The target is dynein light chain from Heterotrichida.

Target sequence: MMDSESDSEENKQSSSKEDMKNARIHSSDFSKAMEAKAVKYSMEAMGKGKMDKDCASYIKSKVDNDPEFNDGSIGAWQVIVGKSFAASLTYHTNFMMFFDLIKQRRTILIFKTQ

Starting minibinder sequence: SEEGEPPASLEISGDRATVILDGRATEEEFERVRRELRAEMDARLAALAEAGDFERYRRKRRRYAALLAVVPAFAEEVPERNSRVVIVLDIG

Predicted starting complex, target first:
Amino acid sequence: MMDSESDSEENKQSSSKEDMKNARIHSSDFSKAMEAKAVKYSMEAMGKGKMDKDCASYIKSKVDNDPEFNDGSIGAWQVIVGKSFAASLTYHTNFMMFFDLIKQRRTILIFKTQ
Amino acid sequence: SEEGEPPASLEISGDRATVILDGRATEEEFERVRRELRAEMDARLAALAEAGDFERYRRKRRRYAALLAVVPAFAEEVPERNSRVVIVLDIG
């Protein structure tokens, strides 16, 4: 006899873990929950067959509308998307996540400025 | 990049500035985009100052300084052929 509520929670956790296998995190100030969402939004953006500018815009919109990223504190989110770029960019950034999507061959930087 | 599309571009739509830097862009092209972005930021700051909204003016000035530092530093990191980066900035 199977517990449907347990299956639902396990499936969500398993899906998030599968997404994270596709991410190579170079540096992150994010919580594990925020990291999972950043990867999820980035994969969603790429899966729609969009150009990089549409992908960056999509990710920013999802982050801007997510209460976990927006707790009422001062600041705004910036998003950078490219095929490959080096990480020595951001001596002025706070709360950043810099990562690759392995299958998509894309690099993403999400960071907050005050 | 496509014919008629420069290797460095700036598009401003509402409170978003989208900077596209192609790895083949020259230093002059990067500097042009930076100047255009600064001009837009300066215009927004001037409007806040004219409205007397000095709290927002101060916050925006600080954010814009941080954002302007990112664009030229990032241009130095896009050296590879066929590299393209898209930077979506919040200037609102």

Every structure and binding effect described here is a computed prediction, not a measurement.

## Step 1

What do R84W and V86T, both in the binder's third strand, do to the starting design?

Result: Predicted affinity decreases sharply, so the start remains the reference, the best design so far. Trp84 gains a backbone hydrogen bond with target Lys83. Thr86 keeps valine's backbone bond to target Val81 but loses contact with Ala56. Neither mutation can be blamed separately here.

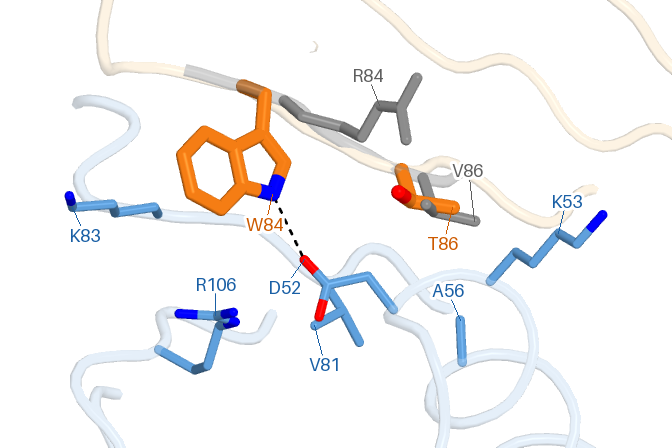
V86T and R84W, with old side chains gray, new ones orange, and target residues including Ala56, Val81 and Lys83 blue. Here and below, any dashes link polar atoms that lie close in one sampled model; the description keeps to bonds found in a majority of the models.

## Step 2

What happens with F74Q in the second helix and V88E in the third strand?

Result: The design is less likely to bind, by the model. Phe74 rests against target Ile80, Phe85 and Leu89, whereas Gln74 makes no lasting contact. Glu88 keeps valine's contacts and adds target Ser57. Uncovering a hydrophobic patch and placing a charge against target Ala56 are both plausible costs.

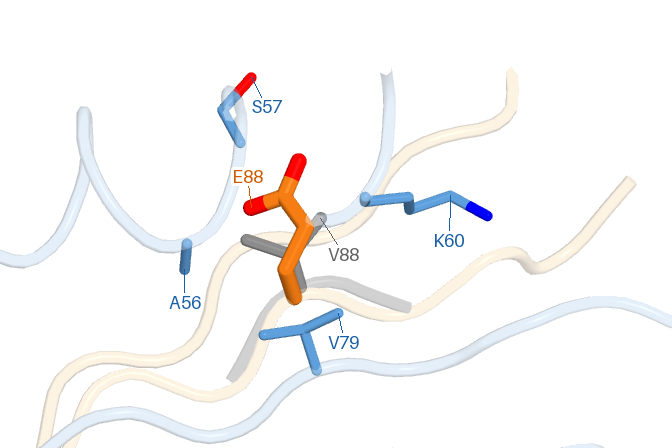
V88E beside target Ala56, Ser57, Lys60 and Val79.

## Step 3

How does V88A fare alongside A73L in the second helix?

Result: Predicted affinity is about unchanged, and the reference stays. Leu73 finds no steady partner. Ala88 still touches target Ala56 and Lys60 and keeps the backbone bond to Val79, suggesting that a small nonpolar side chain suffices.

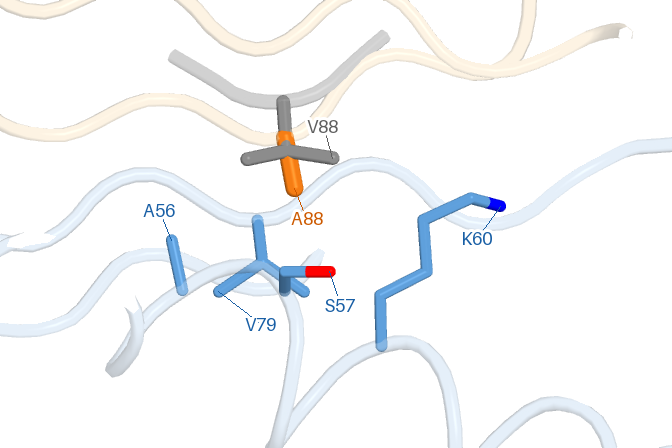
V88A with target Ala56, Lys60 and Val79.

## Step 4

What follows from D15N in a loop and L67F in the second helix?

Result: The model finds binding much less likely. Binder position 15 stays off the target. Phe67 retains leucine's contact with target Gln78 and adds Thr113, but binder Arg16 loses its hydrogen bonds to target Ser57. The larger ring may shift how the binder sits.

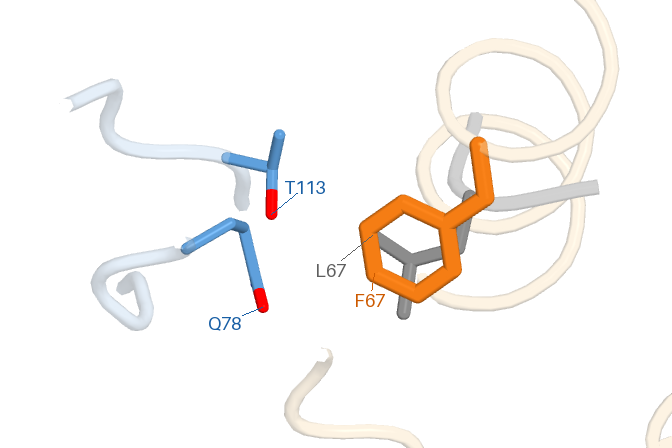
L67F near target Gln78 and Thr113.

## Step 5

What if L67F is paired with E77D, further along the same helix?

Result: There is a large decrease in predicted affinity. Phe67 still meets target Gln78, while binder Val70 loses target Phe111. Asp77 touches target Ala86 but lacks glutamate's hydrogen bond to Ser88, perhaps because it is one carbon shorter.

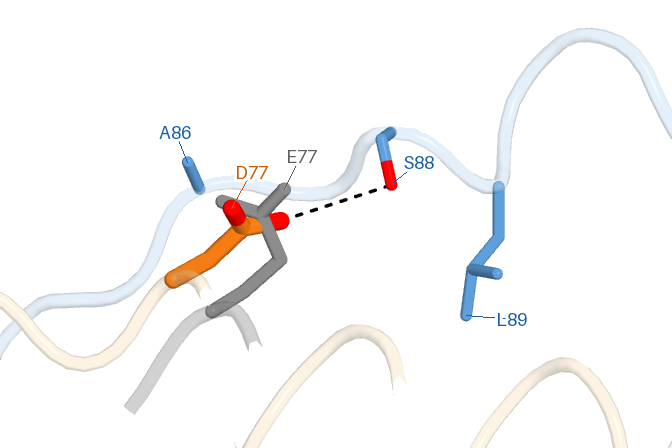
E77D beside target Ala86, Ser88 and Leu89.

## Step 6

How do R63I, A66E and L67R in the second helix combine with V85I in the third strand?

Result: Binding becomes far less likely, by the model. In the reference, Leu67 lies against target Gln78 and Val85 against target Phe85, while Arg63 and Ala66 only graze the target. The variant cannot be placed reliably, so its contacts offer no explanation.

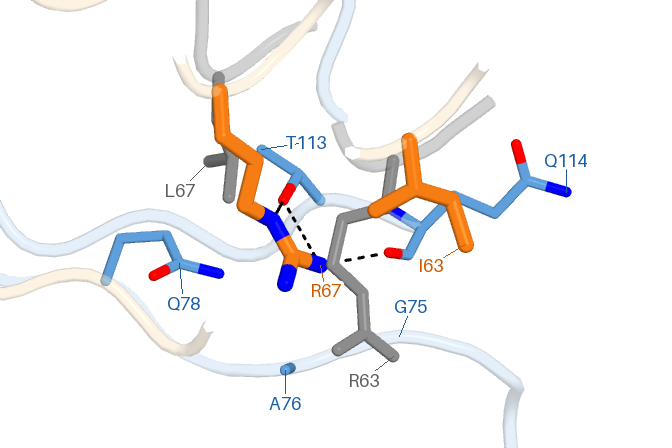
L67R and R63I with target Ala76, Gln78, Thr113 and Gln114.

## Step 7

What about I20F in the second strand, with R63L, L67G and E77D?

Result: Predicted affinity falls steeply. The old contacts include Ile20 with target Lys53 and Leu67 with target Gln78, but no dependable new arrangement emerges. Glycine removes the side chain at 67 and tends to loosen helices, which may contribute.

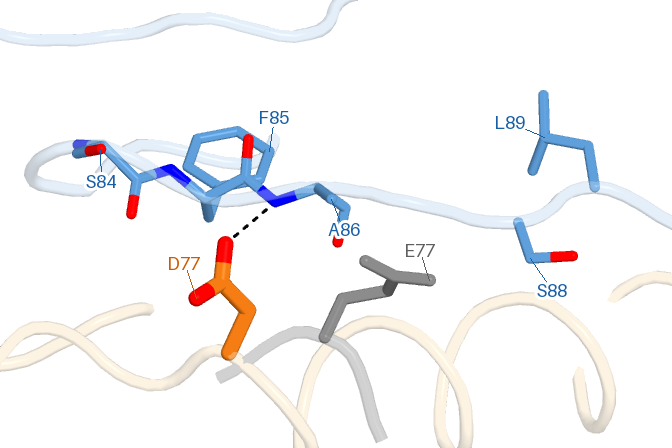
E77D near target Phe85, Ala86 and Ser88.

## Step 8

Does combining L67F with V86H change the prediction?

Result: The design is much less likely to bind, by the model, and its position on the target is uncertain. Val86 normally fits against target Asp52, Lys53 and Ala56. Histidine's own effect is unclear, since L67F also appears in the large losses of steps 4 and 5.

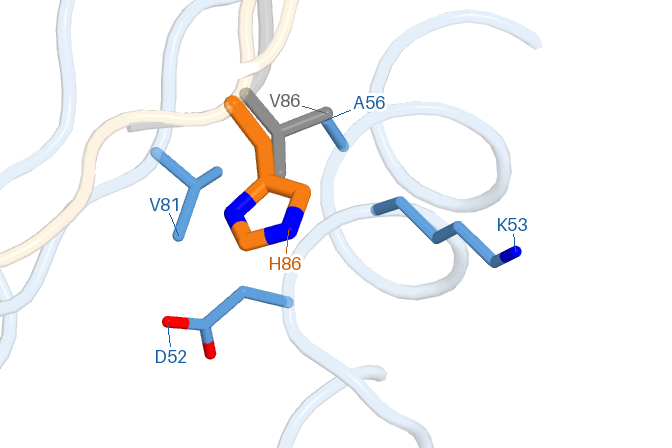
V86H with target Asp52, Lys53, Ala56 and Val81.

## Step 9

What comes of R16E in the second strand, plus L67F, V70F and E77I in the second helix?

Result: Predicted affinity decreases greatly. Packing spreads, with Phe67 adding target Thr113, Phe70 adding target Ile80 and Ile77 adding target Phe85. However, Glu16 loses arginine's hydrogen bonds to target Ser57 and Ser61, and Ile77 loses the bond to target Ser88. Extra hydrophobic contact apparently does not offset the costs of this combination.

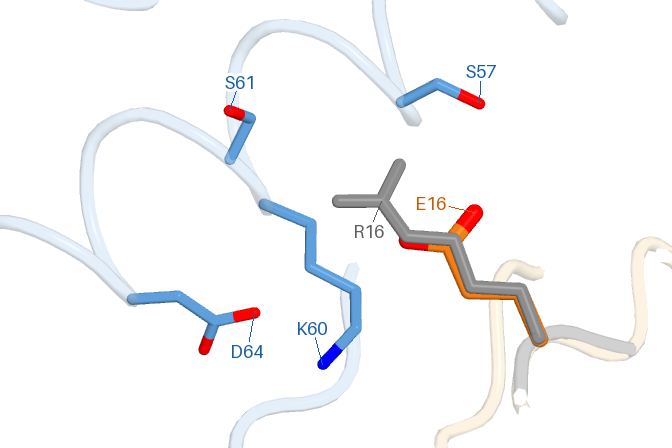
R16E beside target Ser57, Lys60, Ser61 and Asp64.

## Step 10

What is the effect of D15G in a loop and I87L in the third strand?

Result: Predicted affinity increases, and both mutations enter the new reference. Leu87 touches target Ile80 as isoleucine does, position 15 remains out of contact, and binder Val70 loses target Phe111. These contacts do not explain the gain. Glycine might ease the loop's turn, or leucine might fit better.

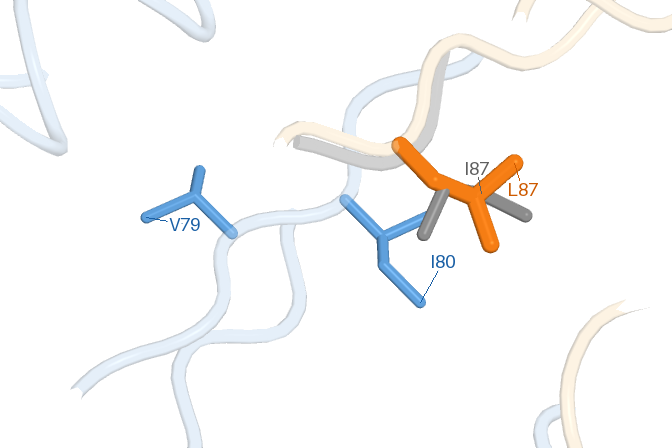
I87L next to target Val79 and Ile80.

## Step 11

How does this reference respond to the loop mutations E3V and E5R, with L89A and D90K in the third strand?

Result: Modelled binding is far less likely. Lys90 loses aspartate's salt bridge to target Lys60, and Arg5 brings a positive charge near target Lys53. Val3 stays clear of the target, while Ala89 touches target Gln78. Added positive charge facing these lysines is a plausible cause.

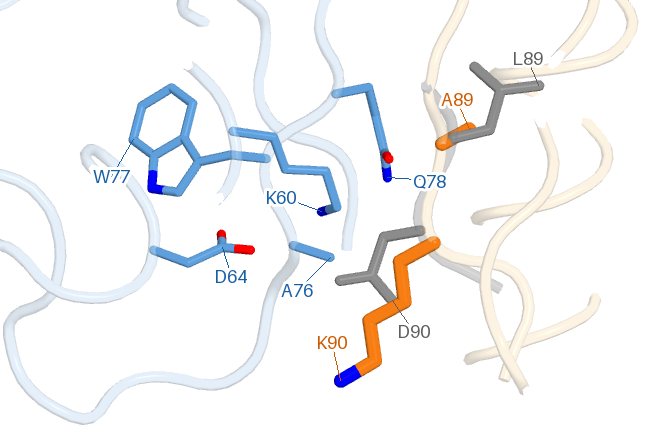
D90K and L89A with target Lys60, Asp64, Ala76 and Gln78.

## Step 12

What happens when R16G and the loop mutation S83Q join V86W and L87M?

Result: Predicted affinity decreases. Gly16 gives up arginine's hydrogen bonds to target Ser57 and Ser61 and its salt bridge to Asp64. Gln83 bonds to the backbone of target Ser84, Trp86 adds target Gly82, and Met87 keeps target Ile80, though binder Val85 loses target Phe85. The missing arginine network may outweigh the additions.

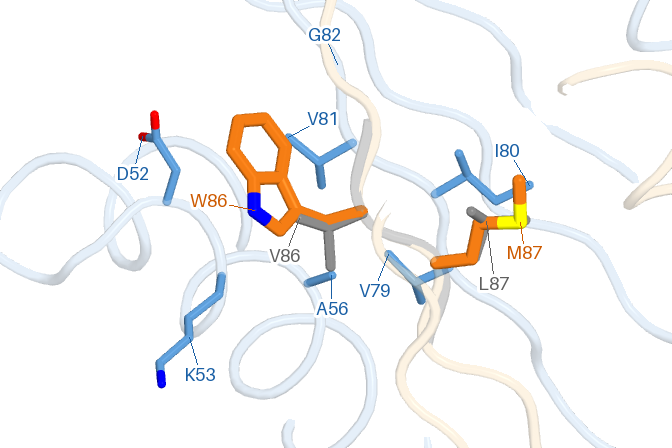
V86W and L87M near target Asp52, Lys53, Ile80 and Gly82.

## Step 13

And if R16G comes with D90M?

Result: The model rates binding much less likely and settles on no reliable complex. In the reference, Arg16 pairs with target Asp64 and Asp90 with target Lys60. Neither replacement is charged, so the binder probably loses both salt bridges to this target helix.

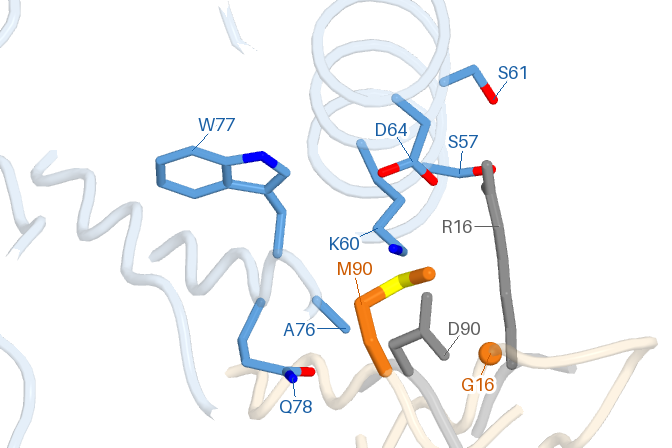
D90M and R16G, overlaid on the reference pose, with target Ser57, Lys60, Ser61 and Asp64.

## Step 14

What do R62Y in the second helix and V85I in the third strand change?

Result: Predicted affinity holds about level, and neither mutation is kept. Tyr62 trades arginine's hydrogen bond to target Gln114 for packing against it. Ile85 keeps target Phe85 and adds Gly82, so a slightly larger hydrophobic side chain seems to fit.

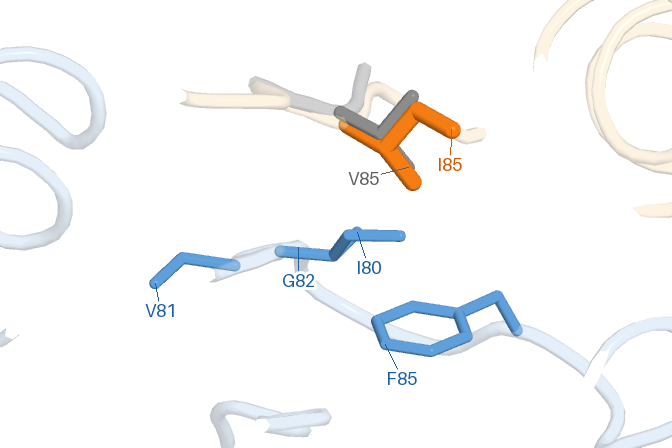
V85I beside target Gly82 and Phe85.

## Step 15

How do the loop mutations E2Q and S83T fare with M41F in the first helix and P72A in the second?

Result: The design is more likely to bind, by the model, and becomes the reference with all four mutations. Gln2 gains contact with target Met51, and Thr83 bonds to the backbone of target Ser84, which serine only brushes. Binder Ala69 now meets target Tyr91, and binder Arg84 pairs its backbone with target Lys83. Positions 41 and 72 stay off the interface, although replacing proline may steady the helix. No single mutation can take the credit.

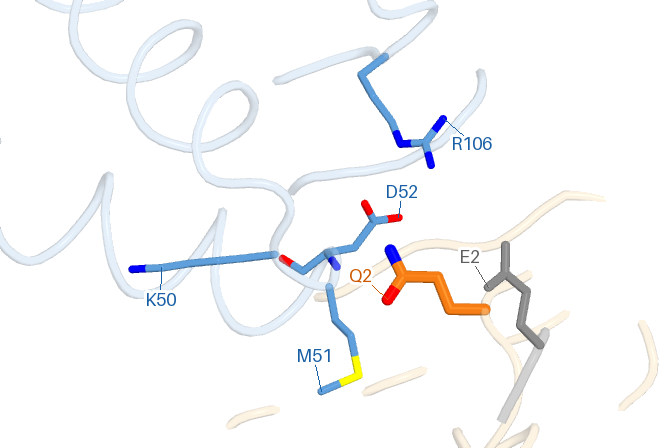
E2Q, with the old binder overlaid on the new pose, near target Lys50, Met51 and Asp52.

## Step 16

What follows from Q2N, R63Y, F74L and V86A together?

Result: Binding is about as likely as before, by the model, so the reference stands. Asn2 loses target Met51, while Tyr63 exchanges a hydrogen bond to target Gln114 for one to Gln78. Leu74 still covers target Ile80, swapping Phe85 and Ala87 for Leu89, and Ala86 preserves valine's contacts. Smaller nonpolar residues appear acceptable at 74 and 86, though gains and losses could cancel.

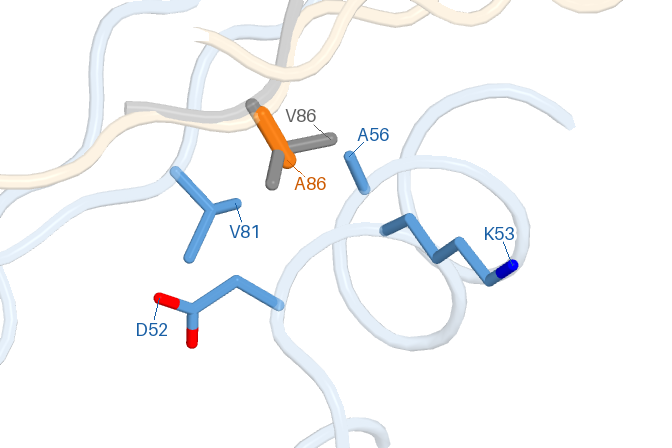
V86A with target Asp52, Lys53 and Val81.

## Step 17

What if the third strand carries L89F and D90Q?

Result: Predicted affinity scarcely moves, and the reference is retained. Phe89 leans on target Gln78, which leucine hardly reaches. Gln90 replaces the salt bridge to target Lys60 with a hydrogen bond and removes a negative charge near target Asp64. A neutral polar partner for that lysine may therefore be enough.

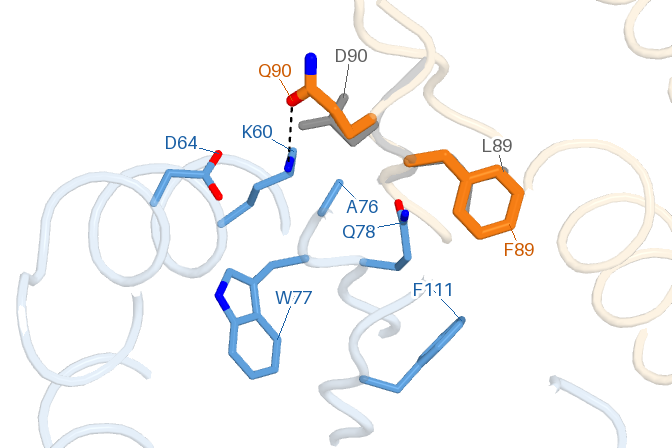
D90Q and L89F beside target Lys60, Asp64 and Gln78.

## Step 18

How does the binder take R16P, R63L, E77D and V86N?

Result: It is less likely to bind, by the model. Pro16 touches target Lys60 but loses arginine's polar bonds. Leu63 gives up the hydrogen bond to target Gln114, and Asp77 those to the backbone of target Ala86 and Ala87. Asn86 adds a bond to target Val81, apparently too little to compensate.

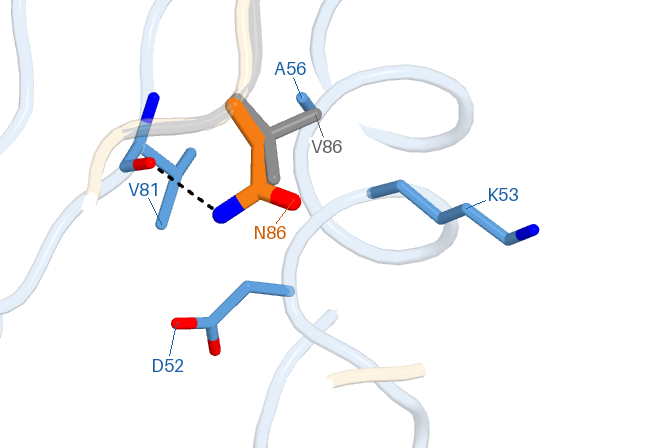
V86N near target Asp52, Lys53 and Val81.

## Step 19

What does V86T do in the company of F74M?

Result: Predicted affinity is about the same, and neither mutation is carried forward. Met74 keeps target Phe85 but loses Ile80 and Ala87, while binder Arg81 gains target Ser84 and Phe85. Thr86 retains valine's contacts. Its tolerance here hints that R84W drives the loss in step 1, although the backgrounds differ.

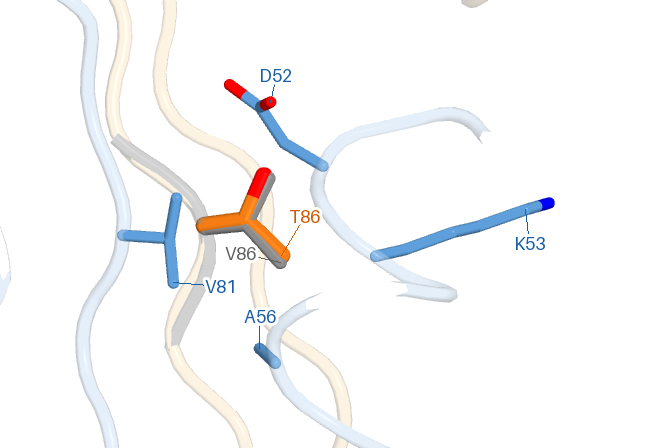
V86T with target Asp52, Lys53, Ala56 and Val81.

## What does this target want from a binder?

The best design comes from step 15. It carries E2Q, D15G, M41F, P72A, S83T and I87L, and is far more likely to bind than the start, by the model, with a confidently predicted interface.

Final sequence: SQEGEPPASLEISGGRATVILDGRATEEEFERVRRELRAEFDARLAALAEAGDFERYRRKRRRYAALLAVVAAFAEEVPERNTRVVLVLDIG

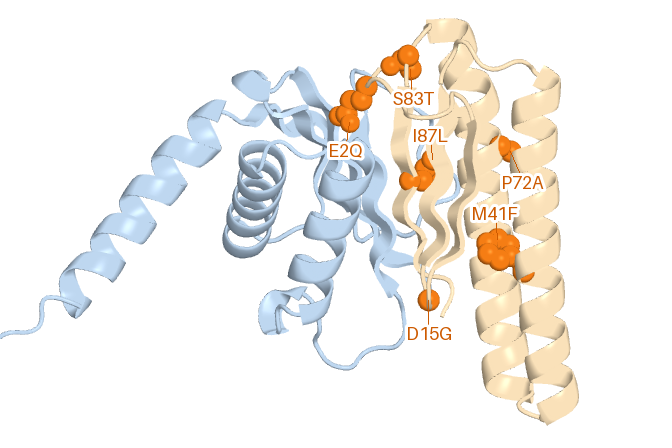
The final complex, with the target pale blue, the binder pale orange and side chains that differ from the start as orange spheres.

The predictions favor a binder strand whose positions 84, 86 and 88 pair their backbones with target Lys83, Val81 and Val79. Small uncharged side chains suit 86 and 88, while aliphatic ones at 85 and 87 cover target Phe85 and Ile80. Against the target helix, they favor binder Arg16, reaching target Ser57, Ser61 and Asp64, and aspartate or glutamine at 90 to partner target Lys60.

On the binder's second helix, the model prefers Leu67 against target Gln78, a hydrophobic residue at 74 near target Ile80 and Phe85, and Glu77 reaching the backbone of target Ala86 and Ala87.

Mutations always come in groups here, so individual effects remain inferences. Still, every design that replaces binder Arg16, Leu67 or Glu77 has lower predicted affinity. The predictions also argue against tryptophan at 84, glutamine at 74 combined with glutamate at 88, and added positive charge facing target Lys53 and Lys60.